Q: The target is a bacterial HhH-GPD domain-containing protein: MSAQEELHSIDRPDEGNKYNNLELDEFMVFCILDTAVSYEKVCETFDALKKKHITTRIALLTRQDLIKPALKSVGYRWANQKTLYLKHFAHNKIDLKTATREELVKSVKGVGMKLASMFLRNTRGHEYAVLDVHTLRWLQKNYNFPDDEFKKMSYEKKEQYFIEAAEFLSTTPMELDLKIWQENRIGNRK

The starting minibinder is: MIDIAEMNLSPEERAELRAELDGIYEAAEDYLEWVEERGDDPEEKAALLEGMREIAARIEQLN

A: Every structure and binding outcome here comes from computation, not experiment.

Q: What happens with D30W, Y31Q and D40Y?

A: This mutant badly underperforms the start in silico, with no reliable bound arrangement. The binder's Asp30 only grazes target Lys93, but its Tyr31 hydrogen-bonds to Arg57 and rests against Ile58 and Lys93, while its Asp40 hydrogen-bonds to Asn21 and pairs with Lys97. Losing the ring or the charge could each be costly.

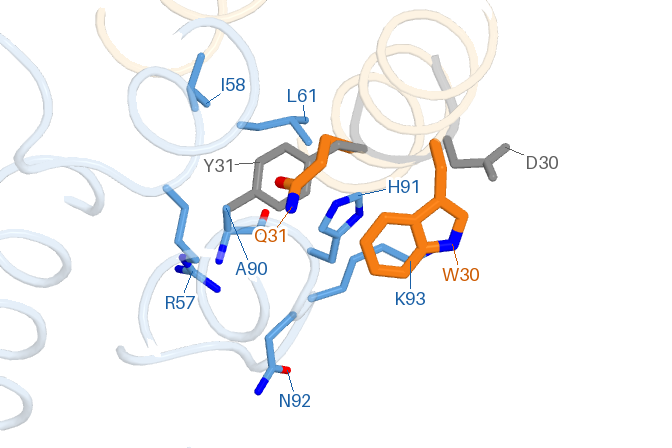
Y31Q and D30W overlaid on the earlier pose near Arg57, Ile58 and Lys93, with old side chains gray, new ones orange and target residues blue. Only one of the repeated predictions is pictured each time, with dashes for its possible hydrogen bonds; the text counts only contacts that most of the models share.

Q: And Y31F, W34E and E44V?

A: The predicted effect is strongly negative, and docking becomes uncertain. The changes remove the hydroxyl of Tyr31, the Trp34 ring lying against target Lys93 and Asp95, and the carboxylate through which Glu44 can hydrogen-bond to target Asn21.

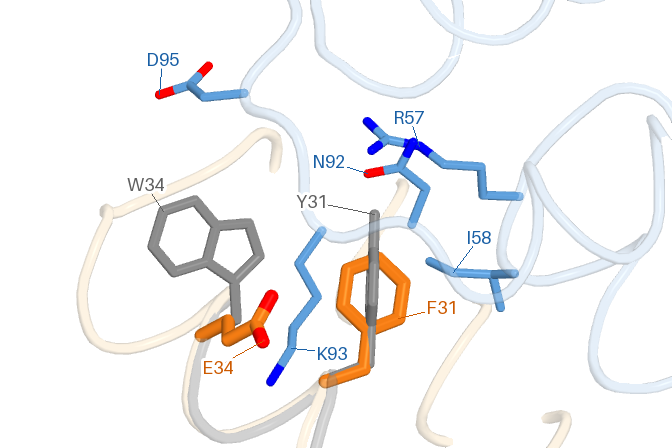
Y31F and W34E on the earlier pose, near target Arg57, Lys93 and Asp95.

Q: What about W34E with G51Q and I55K?

A: They are predicted to weaken binding greatly, leaving no dependable placement. Besides losing Trp34, the binder gains long polar side chains in helix 3, where Gly51 skims target Thr62 and Ile55 packs against it. Any of these could be responsible.

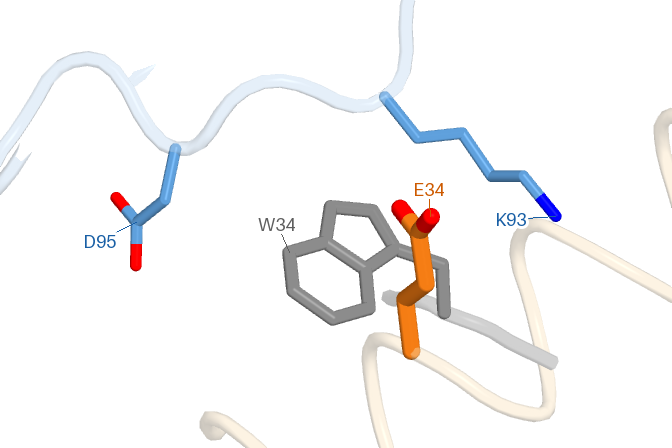
W34E on the earlier pose, beside target Lys93 and Asp95.

Q: How does D41M fare alone?

A: It underperforms severely in silico, and no convincing complex forms. Asp41, in the loop between binder helices 2 and 3, hydrogen-bonds to the backbone of target Asn21. Methionine is a poor substitute for that acceptor, which suggests the bond anchors the loop.

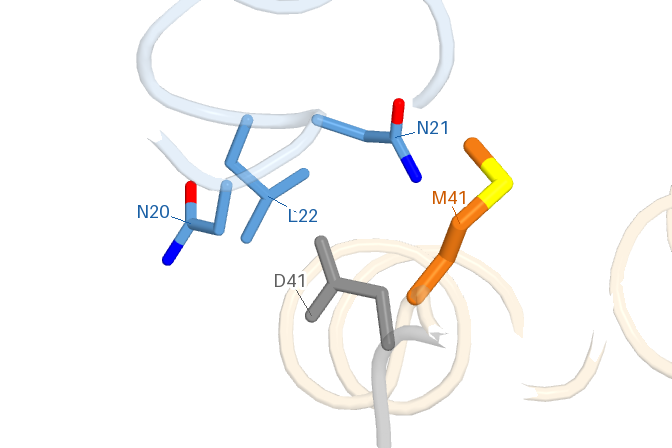
D41M on the earlier pose, near target Asn20, Asn21 and Leu22.

Q: What does A47M do?

A: The predicted effect is neutral, so the start remains the incumbent. Ala47 in helix 3 hardly reaches target Leu22 and Ile58. Methionine packs against both and Thr56, and binder Asp41 gains a hydrogen bond to Asn21, yet the extra contacts bring no clear benefit.

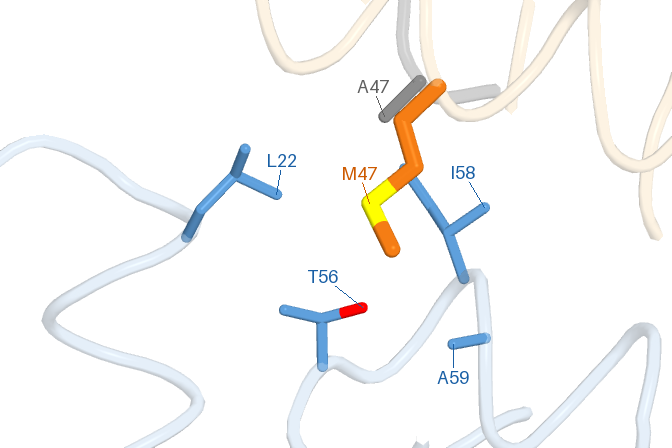
A47M beside target Leu22, Thr56 and Ile58.

Q: And R38Q, L48K and I55L?

A: Binding is predicted to weaken sharply, with no trustworthy pose. Binder Arg38 only brushes target Asn21 and Asp95, whereas Leu48 and Ile55 pack against Ile58 and Thr62. A lysine charge against hydrophobic Ile58 is a plausible culprit, though it isn't tested alone.

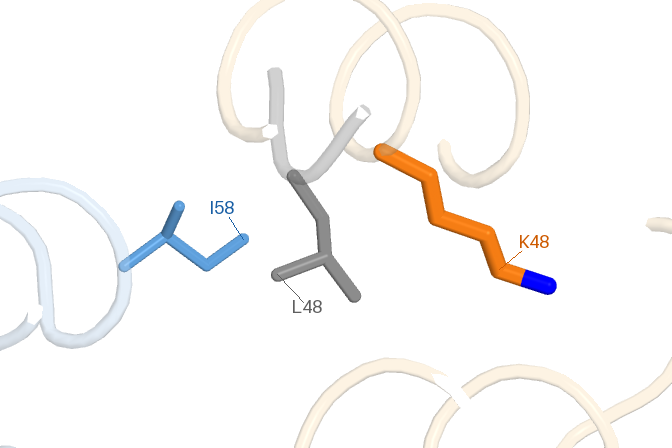
L48K on the earlier pose, next to target Ile58.

Q: What comes of A28L?

A: It outperforms the start in silico and becomes the incumbent. Ala28 in helix 2 scarcely meets target Leu61, while leucine packs against it, probably filling a hydrophobic gap. Binder Glu54 also settles against Thr62, and Glu44 no longer sits near the like-charged target Asp25. The gain comes despite Tyr31 losing its hydrogen bond to Arg57.

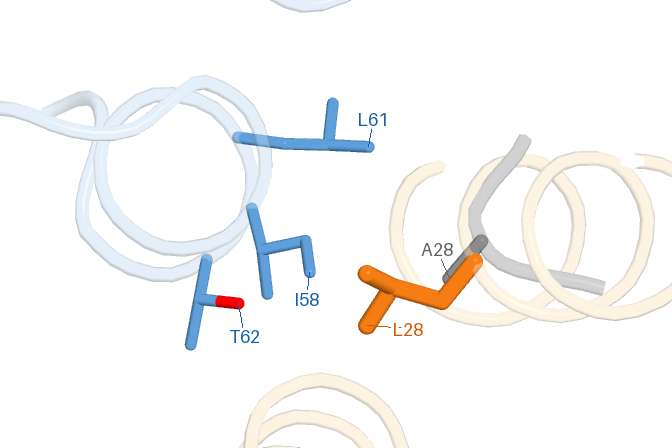
A28L among target Ile58, Leu61 and Thr62.

Q: How about D40Y, G51Q and I55N?

A: The mutant falls far behind the incumbent in silico and cannot be placed with confidence. It gives up the bonds from Asp40 to target Asn21 and Lys97, and may also crowd Thr62 at position 51 while losing nonpolar packing at 55.

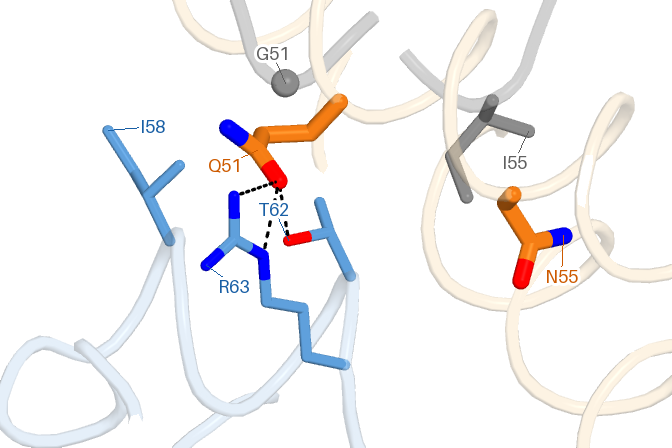
G51Q and I55N near target Ile58, Thr62 and Arg63.

Q: What of Y31W, W34F and E43S?

A: Together they are predicted to strengthen binding, and all are carried forward. Tyr31 lay against target Arg57 and Ile58; tryptophan lies against Arg57 and Lys93 and hydrogen-bonds to the Ala90 backbone, as its ring NH allows. Phe34 keeps only Lys93, where Trp34 also reached Arg57, Ile94 and Asp95, and Ser43 drops the hydrogen bond from Glu43 to Asn20. Trp31 looks the likeliest contributor, but nothing isolates it.

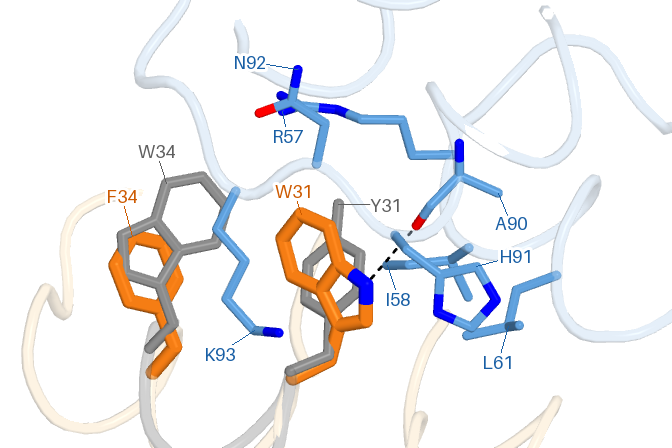
Y31W and W34F near target Arg57, Ala90 and Lys93.

Q: And D41R, E54D and R58L?

A: The predicted effect is heavily negative, with no credible docking. The changes disturb the bond from Asp41 to the target's Asn21 backbone and the salt bridges from Glu54 to target Arg63 and from Arg58 to target Asp65. Aspartate keeps the charge at 54 but may lack the reach.

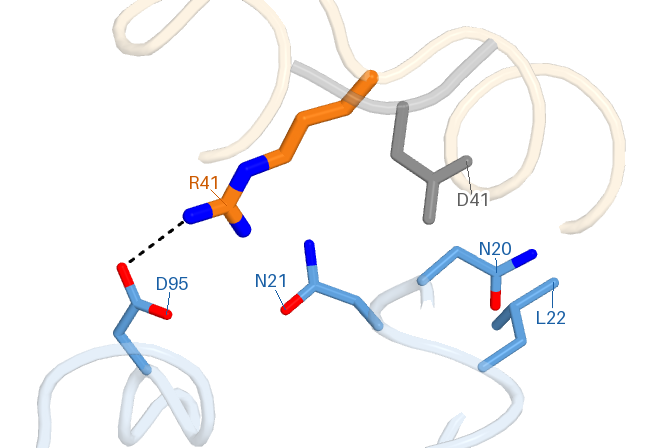
D41R near target Asn20, Asn21 and Asp95.

Q: What does L48M do?

A: It underperforms the incumbent in silico. Methionine packs against target Ile58 just as leucine does, while binder Ile24 loses touch with Gln64. The longer, more flexible chain may shift the binder, but the contacts give no firm explanation.

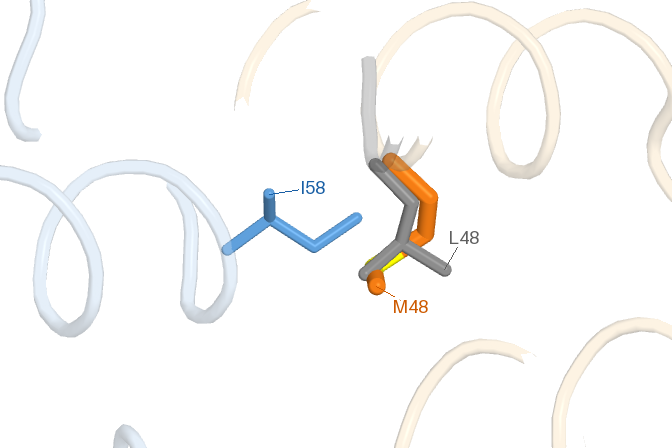
L48M against target Ile58.

Q: How do E33K, L48V and Q61A fare?

A: The predicted effect is positive, making this the incumbent. Binder positions 33 and 61 have no lasting target contact before or after. Val48 still meets target Ile58, now joined by binder Trp31 and Ala47, and Asp41 adds a hydrogen bond to Asn21. The smaller valine may let the helices sit closer, though the other changes could contribute.

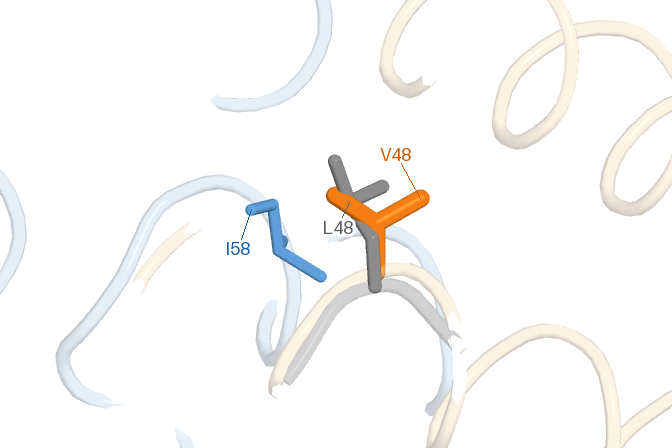
L48V against target Ile58.

Q: What about A27V, D41N and E54D?

A: They are predicted to weaken binding considerably. Val27 adds target His91 to the Leu61 contact of Ala27, but Asn41 lets go of Asn20 and Asn21, and Asp54 of Thr62 and Arg63. Binder Trp31 and Asp40 lose hydrogen bonds too. New contacts, including a salt bridge from binder Asp3 to Arg63, don't compensate, so even conservative swaps seem able to unseat the interface.

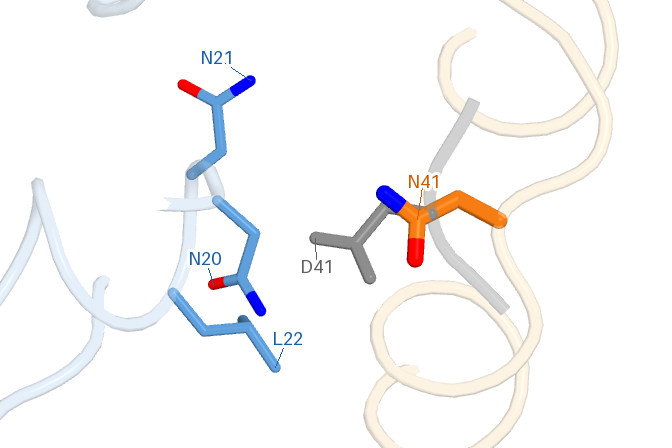
D41N near target Asn20, Asn21 and Leu22.

Q: And G51D alone?

A: It underperforms drastically in silico, and the pose becomes unreliable. Gly51 makes only a glancing contact with target Thr62, but that may reflect a space too tight for a larger, charged residue. Both G51Q mutants fit that reading.

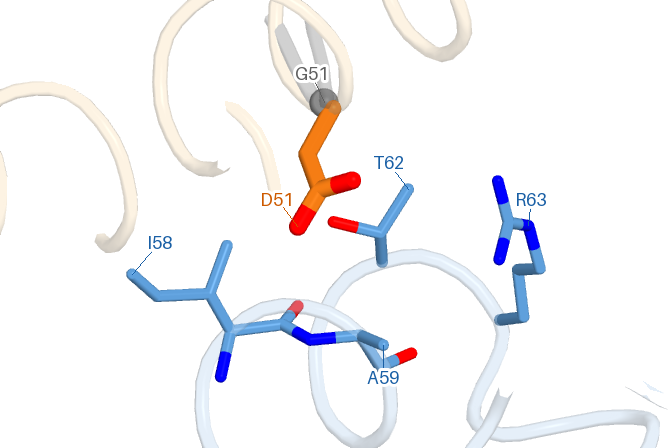
G51D on the earlier pose, near target Ile58, Ala59 and Thr62.

Q: What follows from L28I, E44K and I55L?

A: Predicted binding is much weaker, without a well-defined complex. Glu44 hydrogen-bonds to and packs against target Asn21, and lysine reverses its charge. The other changes alter the branching of side chains that meet target Leu61 and Thr62, so shape may matter too.

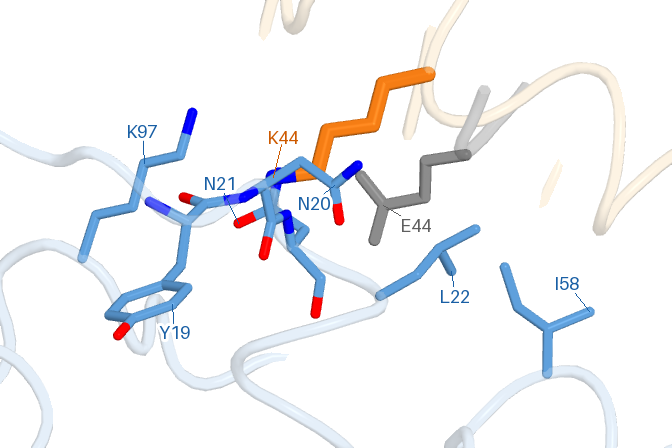
E44K on the earlier pose, near target Asn21, Leu22 and Lys97.

Q: How about E20T, D40L and E54F?

A: The predicted effect is markedly negative. Thr20 loses the hydrogen bond from Glu20 to target Gln64, and Leu40 loses both Asn21 and Lys97. Phe54 still touches Thr62 but cannot form the salt bridge to Arg63, and binder Asp41 sheds a bond to Asn21. These polar partners appear to favor carboxylates.

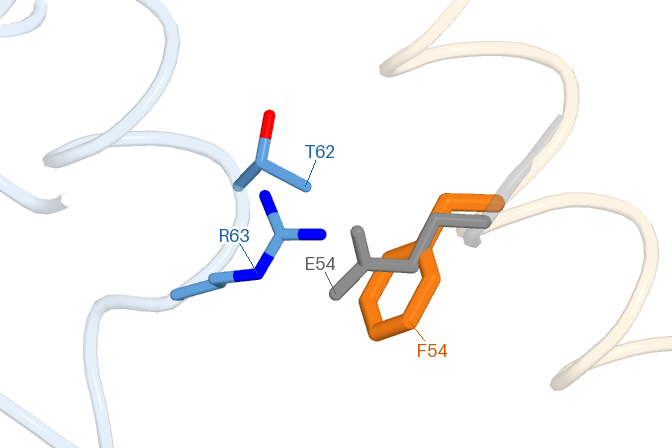
E54F beside target Thr62 and Arg63.

Q: And W31Y, F34D and E44L?

A: This mutant underperforms by a wide margin in silico. Tyr31 retains only target Ile58, giving up Arg57, Lys93 and the Ala90 backbone. Asp34 hardly contacts Lys93 despite their opposite charges, suggesting that a ring against the lysine's carbon chain serves better. Leu44 packs against Asn21 and Leu22 without the hydrogen bond of Glu44. Binder Arg58 gains a bond to the Thr62 backbone, but Ile24, Ala27 and Ala47 lose packing.

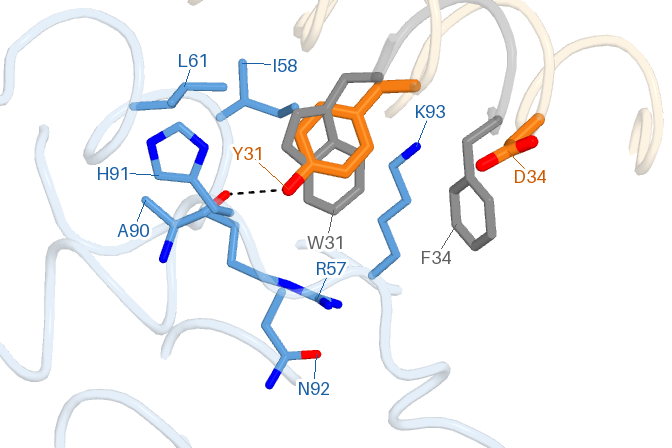
W31Y and F34D near target Arg57, Ile58, Ala90 and Lys93.

Q: Which design is best overall?

A: The one carrying A28L, Y31W, E33K, W34F, E43S, L48V and Q61A. It has a confidently modelled interface and far outperforms the start in silico.

Its sequence is: MIDIAEMNLSPEERAELRAELDGIYEALEDWLKFVEERGDDPSEKAAVLEGMREIAARIEALN

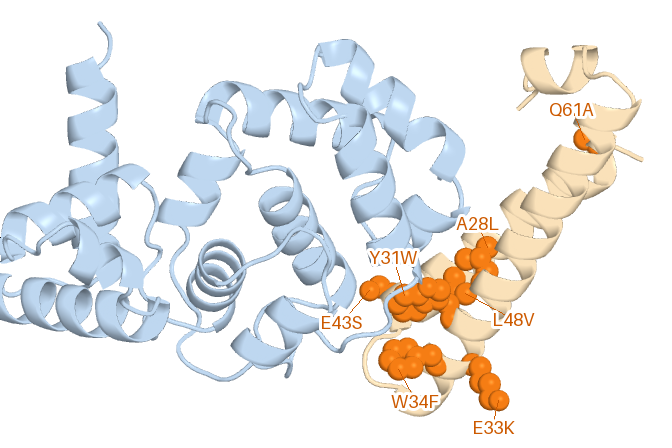
The final complex, with the target pale blue, the binder pale orange and side chains that differ from the start as orange spheres.

Q: What does this target want from a binder?

A: The predictions favor a nonpolar center with polar anchors around it. Binder Ile24, Ala27 and Leu28 cover target Leu61, compact Ala47 and Val48 meet Ile58, and Ile55 meets Thr62. Rings suit positions 31 and 34 beside target Lys93, with Trp31 also bonding to the Ala90 backbone.

Around these, they favor binder Asp40, Asp41 and Glu44 at target Asn21, with Asp40 also pairing with Lys97. Binder Glu20, Glu54 and Arg58 match target Gln64, Arg63 and Asp65, respectively.

They disfavor replacing Asp41, enlarging Gly51 and putting methionine at 48, each seen in a single change. Less certainly, because the changes come in groups, they argue against acids at 34, shortening Glu54, replacing Ile55 and trading the acidic anchors for hydrophobic or basic residues.